# Mutating a nanobody against a bacterial TIM barrel protein

The target was a bacterial xylose isomerase-like TIM barrel domain-containing protein.

Target sequence: MNQYPFRLGTTSYIIPAEILPNVRYLAGKVQDVELVLFEVEEGSGNLPNSKQIAELCNIAADNDLTYTVHLPLDLRLADDGSPLHTSLEKAKRVIDCTRELDPWAYVLHLDGKSVRGGAVTKVMRHWQDNAVRSLEIVGRWAGDLKKLAVENIEGYPLNFYEPVLEQIAVSRAVDIGHLWLDHNDPVAYLRKALPRTSVIHIHGIDGRDHKSLAHVPAEKLHAVFDELVRAKYQGVLTIEVFSEDDFLTSCAAIKAIMKEKTFFPA

Starting nanobody, numbered sequentially along its chain: QVQLQESGGGLVQAGGSLRLSCAASGSISSMDVMTWYRQAPGKQREWVATMIGDRVLKYASSVEGRFTLSRDNAKNTVYLQMNSLKPEDTAVYYCNLERSSGEYWGQGTQVTVSS

Predicted complex (target, then binder):
Amino acid sequence: MNQYPFRLGTTSYIIPAEILPNVRYLAGKVQDVELVLFEVEEGSGNLPNSKQIAELCNIAADNDLTYTVHLPLDLRLADDGSPLHTSLEKAKRVIDCTRELDPWAYVLHLDGKSVRGGAVTKVMRHWQDNAVRSLEIVGRWAGDLKKLAVENIEGYPLNFYEPVLEQIAVSRAVDIGHLWLDHNDPVAYLRKALPRTSVIHIHGIDGRDHKSLAHVPAEKLHAVFDELVRAKYQGVLTIEVFSEDDFLTSCAAIKAIMKEKTFFPA
Amino acid sequence: QVQLQESGGGLVQAGGSLRLSCAASGSISSMDVMTWYRQAPGKQREWVATMIGDRVLKYASSVEGRFTLSRDNAKNTVYLQMNSLKPEDTAVYYCNLERSSGEYWGQGTQVTVSS
């Protein structure tokens, strides 16, 4: 049921239910589901147990479905340079929990808050070295560096992560919705990023982010999808929304845009 | 950085209602996880309810059917409507925001349910 050269996906929270009913609803409608996972105190989060993981595996096998996983916290080392930081502890638990699903990618952010506004060269280099170290640690847990997809986030310079990505062979995640929100050109960004990109996040803005693509002017959608077709992108494209109406209207918007283009389905 | 401020606590008779607010100093993202906890004197902190985006994900079994979690994004505020209050609901109630950049806690608001 793959209509496009890429794997269409959305979040695990499209209908007002927990993860597993959402995945059952989405099976046969998409090729990837982004598992939105979190931990709260007293073990009250939504990490799937082993029985739920087994069922998610069965749904994936029966429906040509993959999962992506967004790591919960921006990665960093502790202040003393050790790996004993909550971001790494939570990443490990999420990776261990989801390993059996063989995720398409682990999408993550790097914590650059201390230096994103600028820093002297020595401080910036130190941050970059620690970011590489963090990625090496998480990559060992994931079993493959290419499974890690480093995402651009709003409020950072567009090329902020490039020195890190030059030092370690991880993948990229590209968030188009946040590029639009920051008034940046997503096509120019994609031309540089796509060769390493395994996940694209896309969503519209209607007062806030993560709304239907129906709110995006058609010419902006065409520009992005023209570039995905030109580059023959075959990764995951996630409609990152959280309601059935936003999902369905976004699917309709993509269908309308893509029927005007020449491509080979994946 | 996000700062959280709870309000709306107070003294109420059993069977009564209160509405707690948790106001954030900045925008709350659709990817933010907002959680209410409570802590009674001498007890461990207890999870109450969690939402992400506009979706309530789960209520603790002890409050389900009585408490309702909601969100007003224009005011950057999460609400906990507490109905049919019982003396065992007496606690300091805390809101928590978890986002990729970190975890943030409010100072708490006291709820006292008299019998």
């Amino acid at each position: 049921m793959n209509q496009y050269p890429f794997r269409l996906g959305t979040t695990s929270y499209i209908i007002p239910a927990e993860i597993l009913p959402n995945v059952r609803y989405l099976a046969g409608k998409v090729q990837d589901v982004e598992l939105v996972l979190f931990e709260v105190e007293e073990g009250s989060g939504n990490l799937p147990n082993s029985k739920q993981i087994a069922e998610l595996c069965n749904i994936a096998a029966d429906n040509d479905l993959t999962y992506t996983v967004h790591l919960p916290l921006d990665l960093r080392l502790a202040d003393d340079g050790s790996p004993l930081h909550t971001s790494l502890e939570k990443a490990k638990r999420v990776i261990d929990c989801t390993r059996e699903l063989d995720p398409w990618a682990y999408v993550l952010h790097l914590d650059g808050k201390s230096v994103r506004g600028g820093a002297v060269t020595k401080v910036m280099r130190h941050w970059q070295d620690n970011a590489v170290r963090s990625l090496e640690i998480v990559g060992r847990w994931a079993g493959d560096l290419k499974k890690l997809a480093v995402e651009n986030i709003e409020g950072y310079p567009l090329n902020f992560y490039e020195p890190v990505l030059e030092q370690i062979a991880v993948s990229r995640a590209v968030d188009i919705g946040h590029l639009w929100l920051d008034h940046n050109d997503p096509v120019a960004y994609l031309r540089k990023a796509l060769p390493r990109t395994s996940v694209i996040h896309i969503h519209g803005i209607d007062g806030r982010d993560h709304k239907s693509l129906a709110h995006v002017p058609a010419e902006k959608l065409h520009a992005v999808f023209d570039e995905l077709v030109r580059a023959k992108y075959q990764g995951v494209l996630t409609i990152e929304v959280f309601s059935e109406d936003d999902f369905l209207t976004s699917c309709a918007a993509i269908k309308a845009i893509m029927k005007e283009k020449t491509f080979f389905p994946a | 950085q996000v700062q959280l401020q709870e309000s709306g606590g107070g003294l109420v008779q059993a069977g009564g209602s209160l509405r707690l607010s948790c106001a954030a100093s900045g925008s709350i993202s659709s990817m933010d996880v907002m959680t209410w906890y409570r802590q009674a004197p001498g007890k461990q902190r207890e999870w109450v309810a969690t939402m992400i985006g506009d979706r309530v994900l789960k209520y603790a079994s002890s409050v389900e059917g009585r408490f309702t979690l909601s969100r007003d994004n224009a005011k950057n505020t999460v609400y906990l409507q507490m109905n049919s209050l019982k003396p065992e609901d007496t606690a300091v109630y805390y809101c928590n925001l978890e986002r990729s950049s970190g975890e943030y806690w409010g100072q708490g608001t006291q709820v006292t349910v008299s019998s």

All structures and binding effects described here were predicted by computer, and none was measured.

## Design 1: S101->K and G102->M

According to the prediction, S101->K with G102->M made the binder worse at holding the target. In the parent's CDR3, S101 had only grazed target D74 and K113, and G102 target L73. The variant could not be placed reliably, so its contacts offered no explanation. The starting nanobody remained the parent.

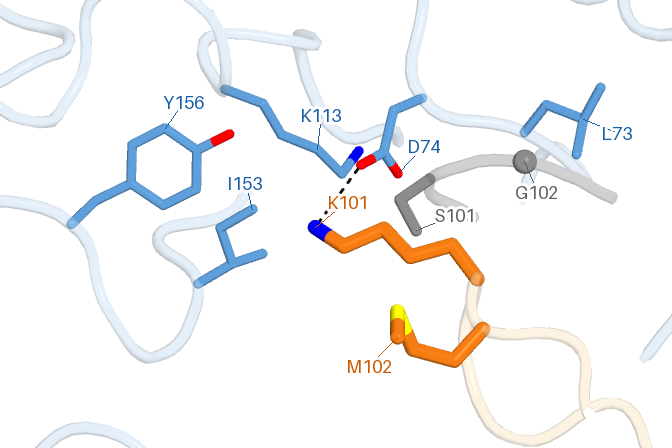
S101->K and G102->M near target L73, D74 and K113, with old side chains gray, new ones orange and target residues blue. These views use one predicted model apiece and draw its polar contacts as dashes; some don't hold up in repeat predictions, and the text doesn't count them.

## Design 2: S30->T and R55->L

The predicted effect of S30->T with R55->L on binding was roughly neutral. In CDR1, T30 still touched target F242 but lost the serine's contact with H210 and hydrogen bond to R208. In CDR2, L55 stayed against target P16, trading hydrogen bonds to the I14 and F242 backbones for packing on Y13. Neither mutation was kept.

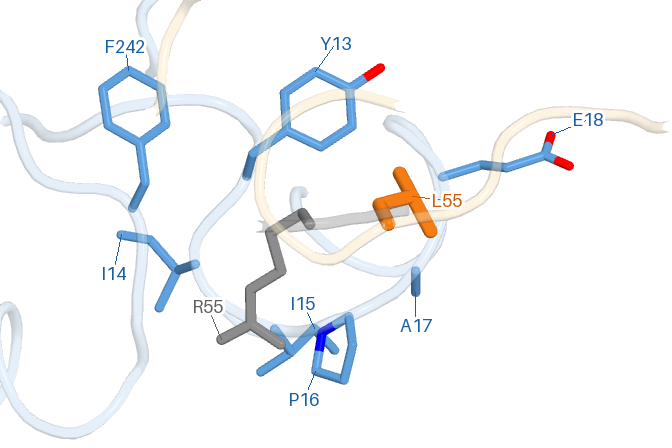
R55->L near target Y13, I14, P16 and F242.

## Design 3: R55->F

Following R55->F, the modelled complex showed improved binding. The phenylalanine gave up the arginine's backbone hydrogen bonds and lay against target Y13, I15 and P16. A broad, nonpolar ring probably suited this hydrophobic loop better than a charged group. F55 was carried forward.

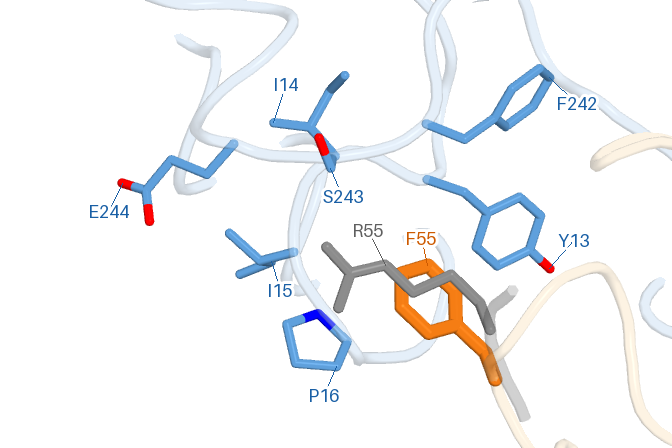
R55->F beside target Y13, I15 and P16.

## Design 4: T50->K and K58->T

T50->K with K58->T was predicted to make the binder far worse at holding the target. In the parent's CDR2, T50 had lightly brushed target F38, V40 and S44, and K58 target S44. No dependable pose emerged for the variant. A long, charged lysine may have fitted poorly beside the hydrophobic pair, but neither mutation was tested alone. Both were discarded.

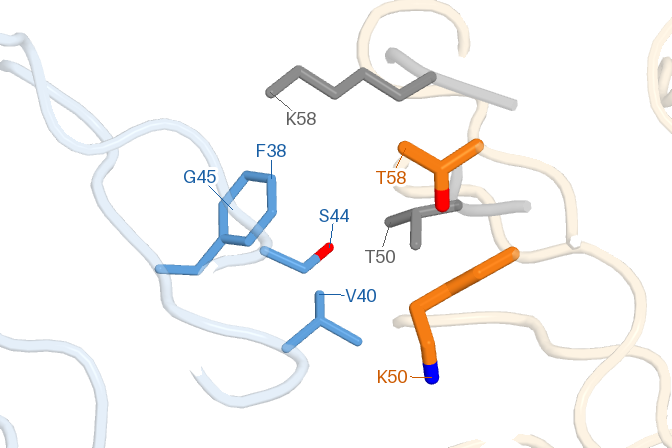
T50->K and K58->T near target F38, V40 and S44.

## Design 5: E98->D and S100->K

With E98->D and S100->K, computed binding moved sharply downward. In the parent's CDR3, E98 had formed a salt bridge with target K90, while S100 had paired backbones with target D74 and hydrogen-bonded to D74 and H109. The variant's placement was uncertain. The shorter acid may have lost its reach, or lysine may have crowded the serine's site. The parent stayed unchanged.

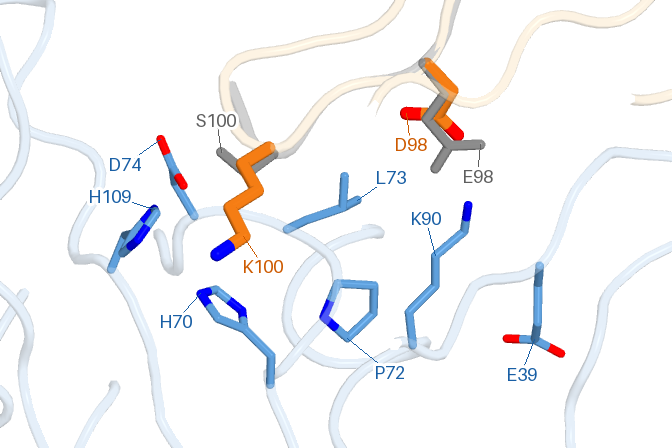
E98->D and S100->K laid onto the parent's pose, near target D74, K90 and H109.

## Design 6: K58->R

After K58->R, the complex showed essentially unchanged predicted binding. Where the lysine had only skimmed target S44, arginine formed a salt bridge with target E18, packed against F38 and S44, and hydrogen-bonded to the S44 backbone. Binder I28 lost its backbone hydrogen bond to target R208, perhaps offsetting these gains. The parent was retained.

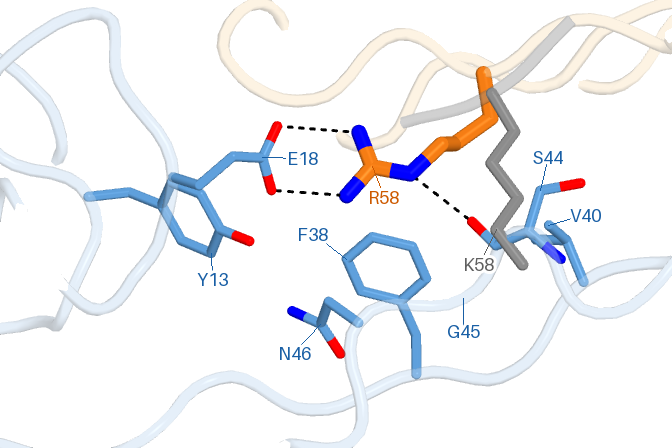
K58->R near target E18, F38 and S44, with the old binder laid onto the new pose.

## Design 7: S30->D and K58->R

In the prediction, S30->D with K58->R gave the binder a better hold on the target. D30 kept the contact with target F242 and added a salt bridge to K211. R58 again reached target E18, now also touching V40 and hydrogen-bonding to the G45 backbone. The pose shifted, bringing binder S27 and S29 to target R208 and D209, respectively.

Because K58->R alone had been neutral, the acid beside the target's basic loop probably made the difference, possibly in cooperation with R58. Both mutations entered the parent.

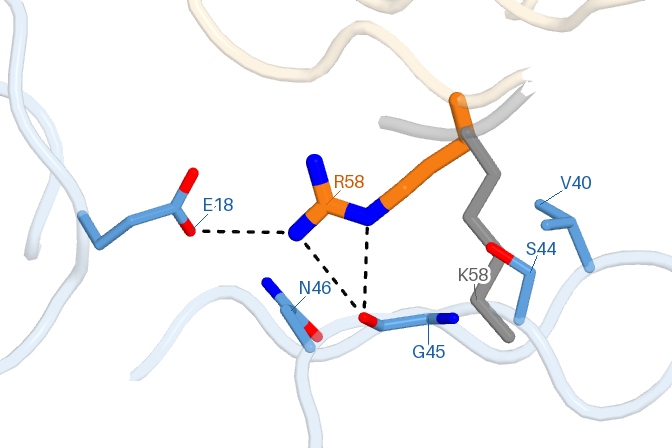
K58->R near target E18, V40 and G45, with the old binder laid onto the new pose.

## Design 8: I52->F and E98->Q

For I52->F with E98->Q, the direction of predicted binding was steeply upward. In CDR2, I52 had touched target F38, whereas F52 spanned Y13, V36 and F38. Binder E98 no longer had a steady partner, but Q98 hydrogen-bonded to target K90 and the E39 backbone.

The pose shifted again, restoring binder V33's contact with target F38 and breaking the bridge from binder D30 to target K211. Wider hydrophobic coverage or removal of a negative charge near an acidic loop could have helped. Both mutations were kept.

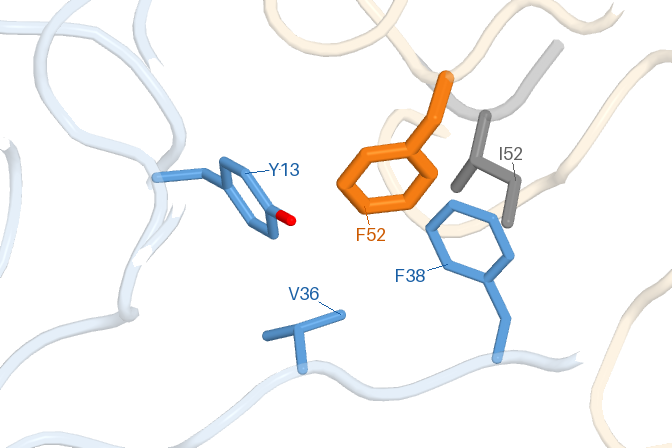
I52->F beside target Y13, V36 and F38.

## Design 9: V33->W and Q98->L

Following V33->W and Q98->L, the modelled complex showed severely impaired binding. In CDR1, W33 reached target Y13 as well as F38, while L98 exchanged the glutamine's hydrogen bonds for contact with target F38. Binder F52 lost its own contact with that ring. Crowding, lost polar bonds or both may have been responsible, and the pair was dropped.

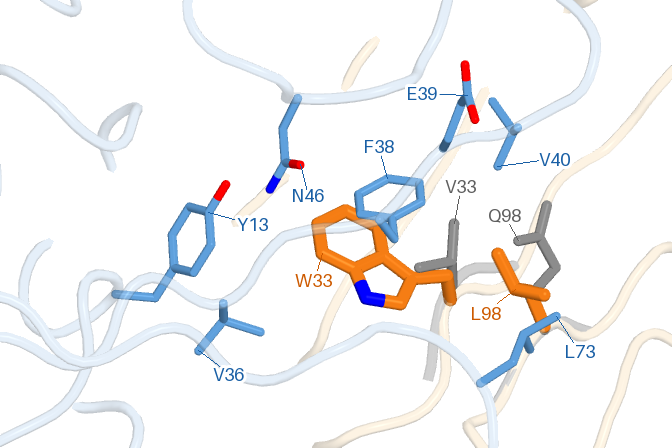
V33->W and Q98->L around target Y13, F38 and E39.

## Design 10: F52->L and R99->Q

According to the prediction, F52->L with R99->Q left the binder no better or worse at holding the target. L52 retained target Y13 and F38 but lost V36, and binder position 99 stayed at the fringe, near target L73. A smaller hydrophobic residue apparently sufficed at position 52. The parent did not change.

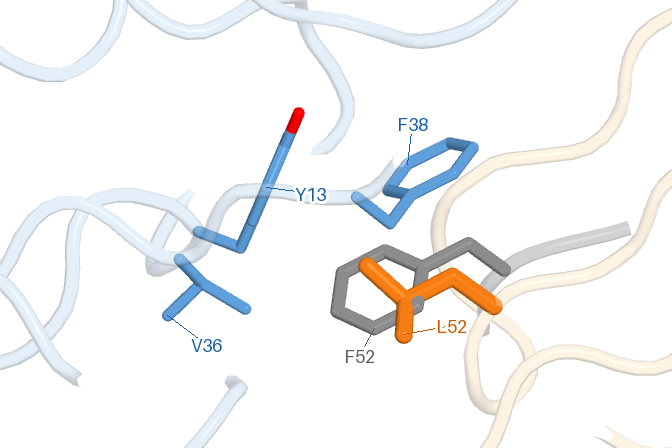
F52->L beside target Y13, V36 and F38.

## Design 11: V33->L and G53->V

Computed binding went up with V33->L and G53->V. L33 rested on target F38, as valine had. In CDR2, V53 reached target F242, where glycine had made no steady contact. Added nonpolar surface plausibly outweighed the loss of hydrogen bonds from binder R58 and Q98 to the backbones of target S44 and E39. Both mutations were carried forward, their separate contributions unknown.

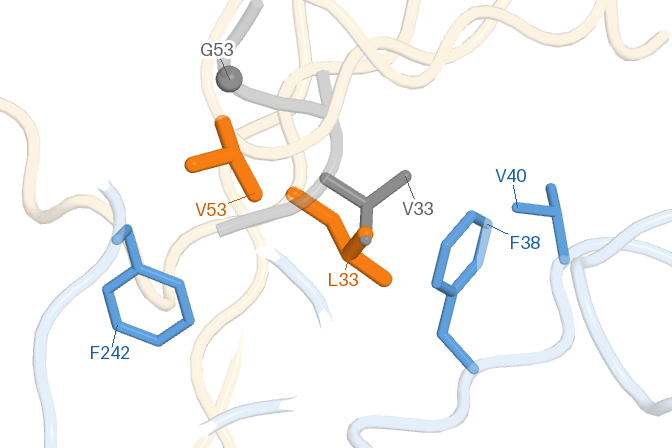
V33->L and G53->V with target F38, V40 and F242.

## Design 12: D30->F and R58->D

After D30->F and R58->D, the complex showed weaker predicted binding. D30 had by now formed a salt bridge with target R208, whereas F30 simply lay against target R208, K211 and F242. D58 lost the arginine's bridge to target E18 and hydrogen bond to G45. Losing complementary charges was a likely cause, and neither mutation was kept.

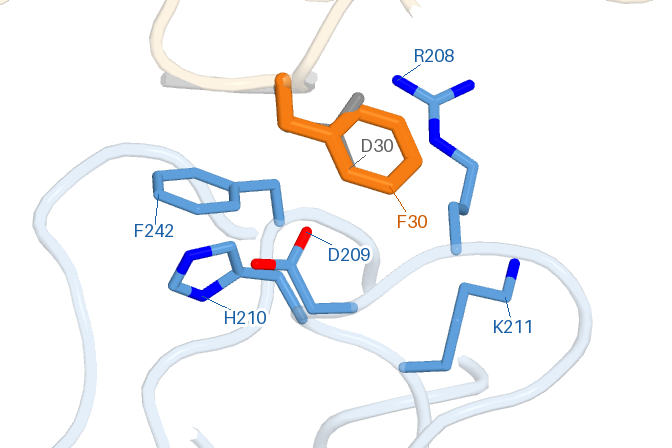
D30->F near target R208, K211 and F242.

## Design 13: F52->K

F52->K was predicted to leave the binder's hold about the same. Lysine kept the contact with target F38, presumably through its hydrocarbon stem, but lost Y13 and V36. The ring thus appeared dispensable in this parent, a caution against crediting it alone for design 8. F52 stayed.

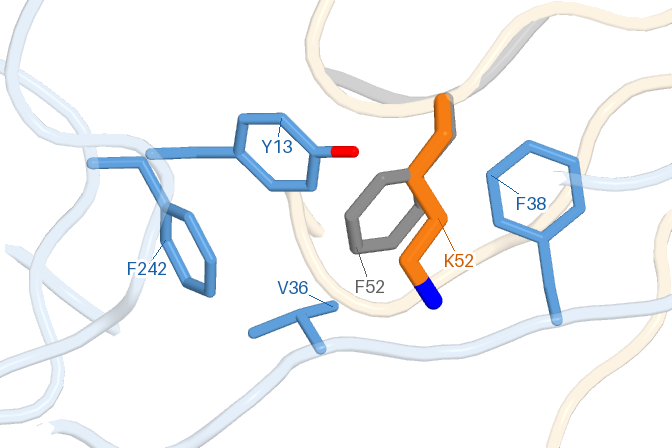
F52->K near target Y13, V36 and F38.

## Design 14: D30->E and S100->T

D30->E with S100->T moved computed binding in neither direction. E30 kept the salt bridge to target R208 and added one to K211. T100 preserved the serine's hydrogen bonds while adding packing against target P72 and H109. These conservative changes seemed tolerated, although the extra contacts brought no evident benefit. Neither was adopted.

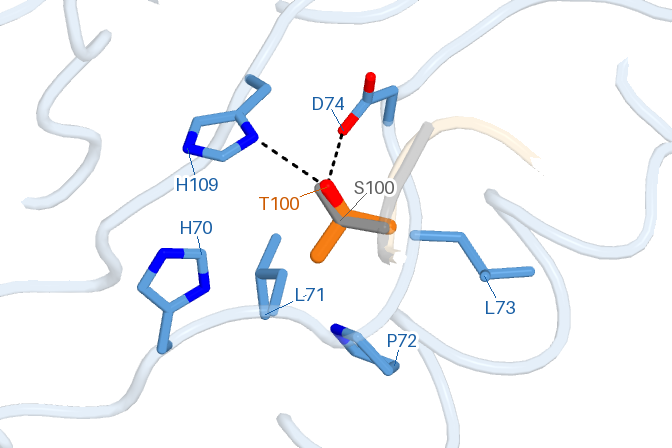
S100->T among target P72, L73, D74 and H109.

## Design 15: F55->Q

Following F55->Q, the modelled complex showed impaired binding. Glutamine still touched target P16 and gained a hydrogen bond to the F242 backbone, but lost Y13 and I15. As with the original arginine, polar bonding seemed a poor substitute for covering this loop. F55 was retained.

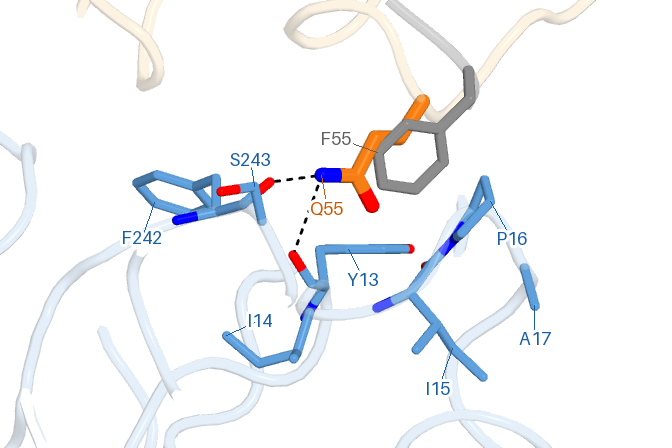
F55->Q near target Y13, I15, P16 and F242.

## Design 16: I28->V

In the prediction, I28->V made the binder no better or worse at holding the target. In CDR1, I28 had hydrogen-bonded through its backbone to target R208, which V28 only grazed. That bond apparently mattered little here, and the parent was kept.

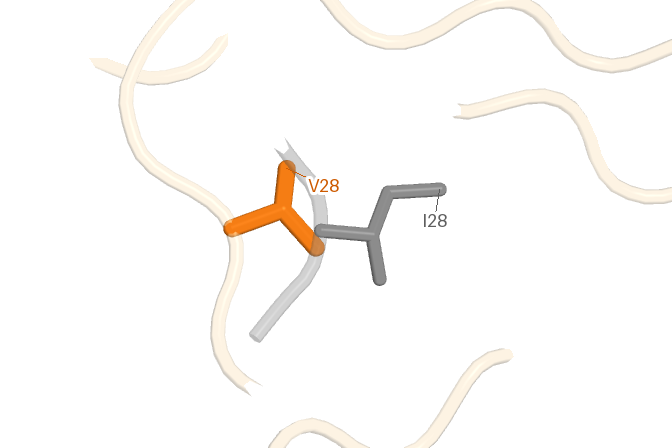
I28->V, with no target residue close enough to be drawn.

## What the predictions favored

The best design overall was design 11, predicted to bind far better than the start. It carried S30->D, V33->L, I52->F, G53->V, R55->F, K58->R and E98->Q, and its interface was modelled with confidence.

Final sequence: QVQLQESGGGLVQAGGSLRLSCAASGSISDMDLMTWYRQAPGKQREWVATMFVDFVLRYASSVEGRFTLSRDNAKNTVYLQMNSLKPEDTAVYYCNLQRSSGEYWGQGTQVTVSS

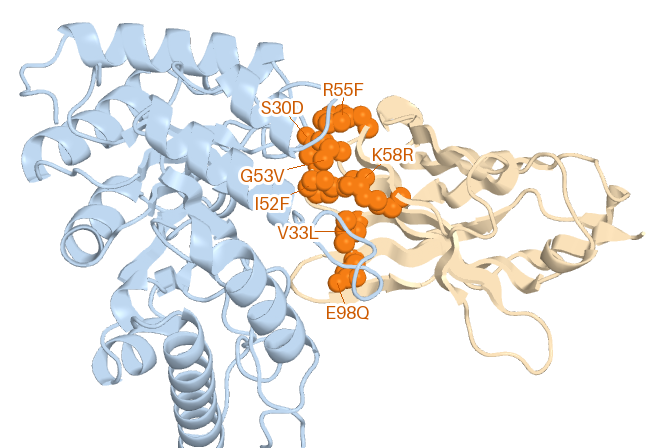
The final complex, with the target pale blue, the binder pale orange and side chains that differ from the start as orange spheres.

The predictions favored hydrophobic coverage of the target's loops. The clearest case was an aromatic ring at binder position 55, against target Y13, I15 and P16. Binder L33, F52 and V56 gathered around target F38, with position 52 tolerating leucine or lysine, while binder M31 and V53 covered target F242.

Around these patches, they favored an acid at binder position 30 facing target R208 and K211, together with arginine at 58 facing target E18. A small hydroxyl side chain at binder position 100 suited target D74 and H109. Glutamine at binder position 98 accompanied a large predicted gain, though it had no steady contact in the final model.

The predictions disfavored arginine or glutamine at binder position 55. Other changes to avoid were seen only in pairs, so their individual blame remained uncertain: lysine at 50 or 100, long side chains at 101 and 102, tryptophan at 33 with leucine at 98, and loss of the complementary charges at 30 and 58.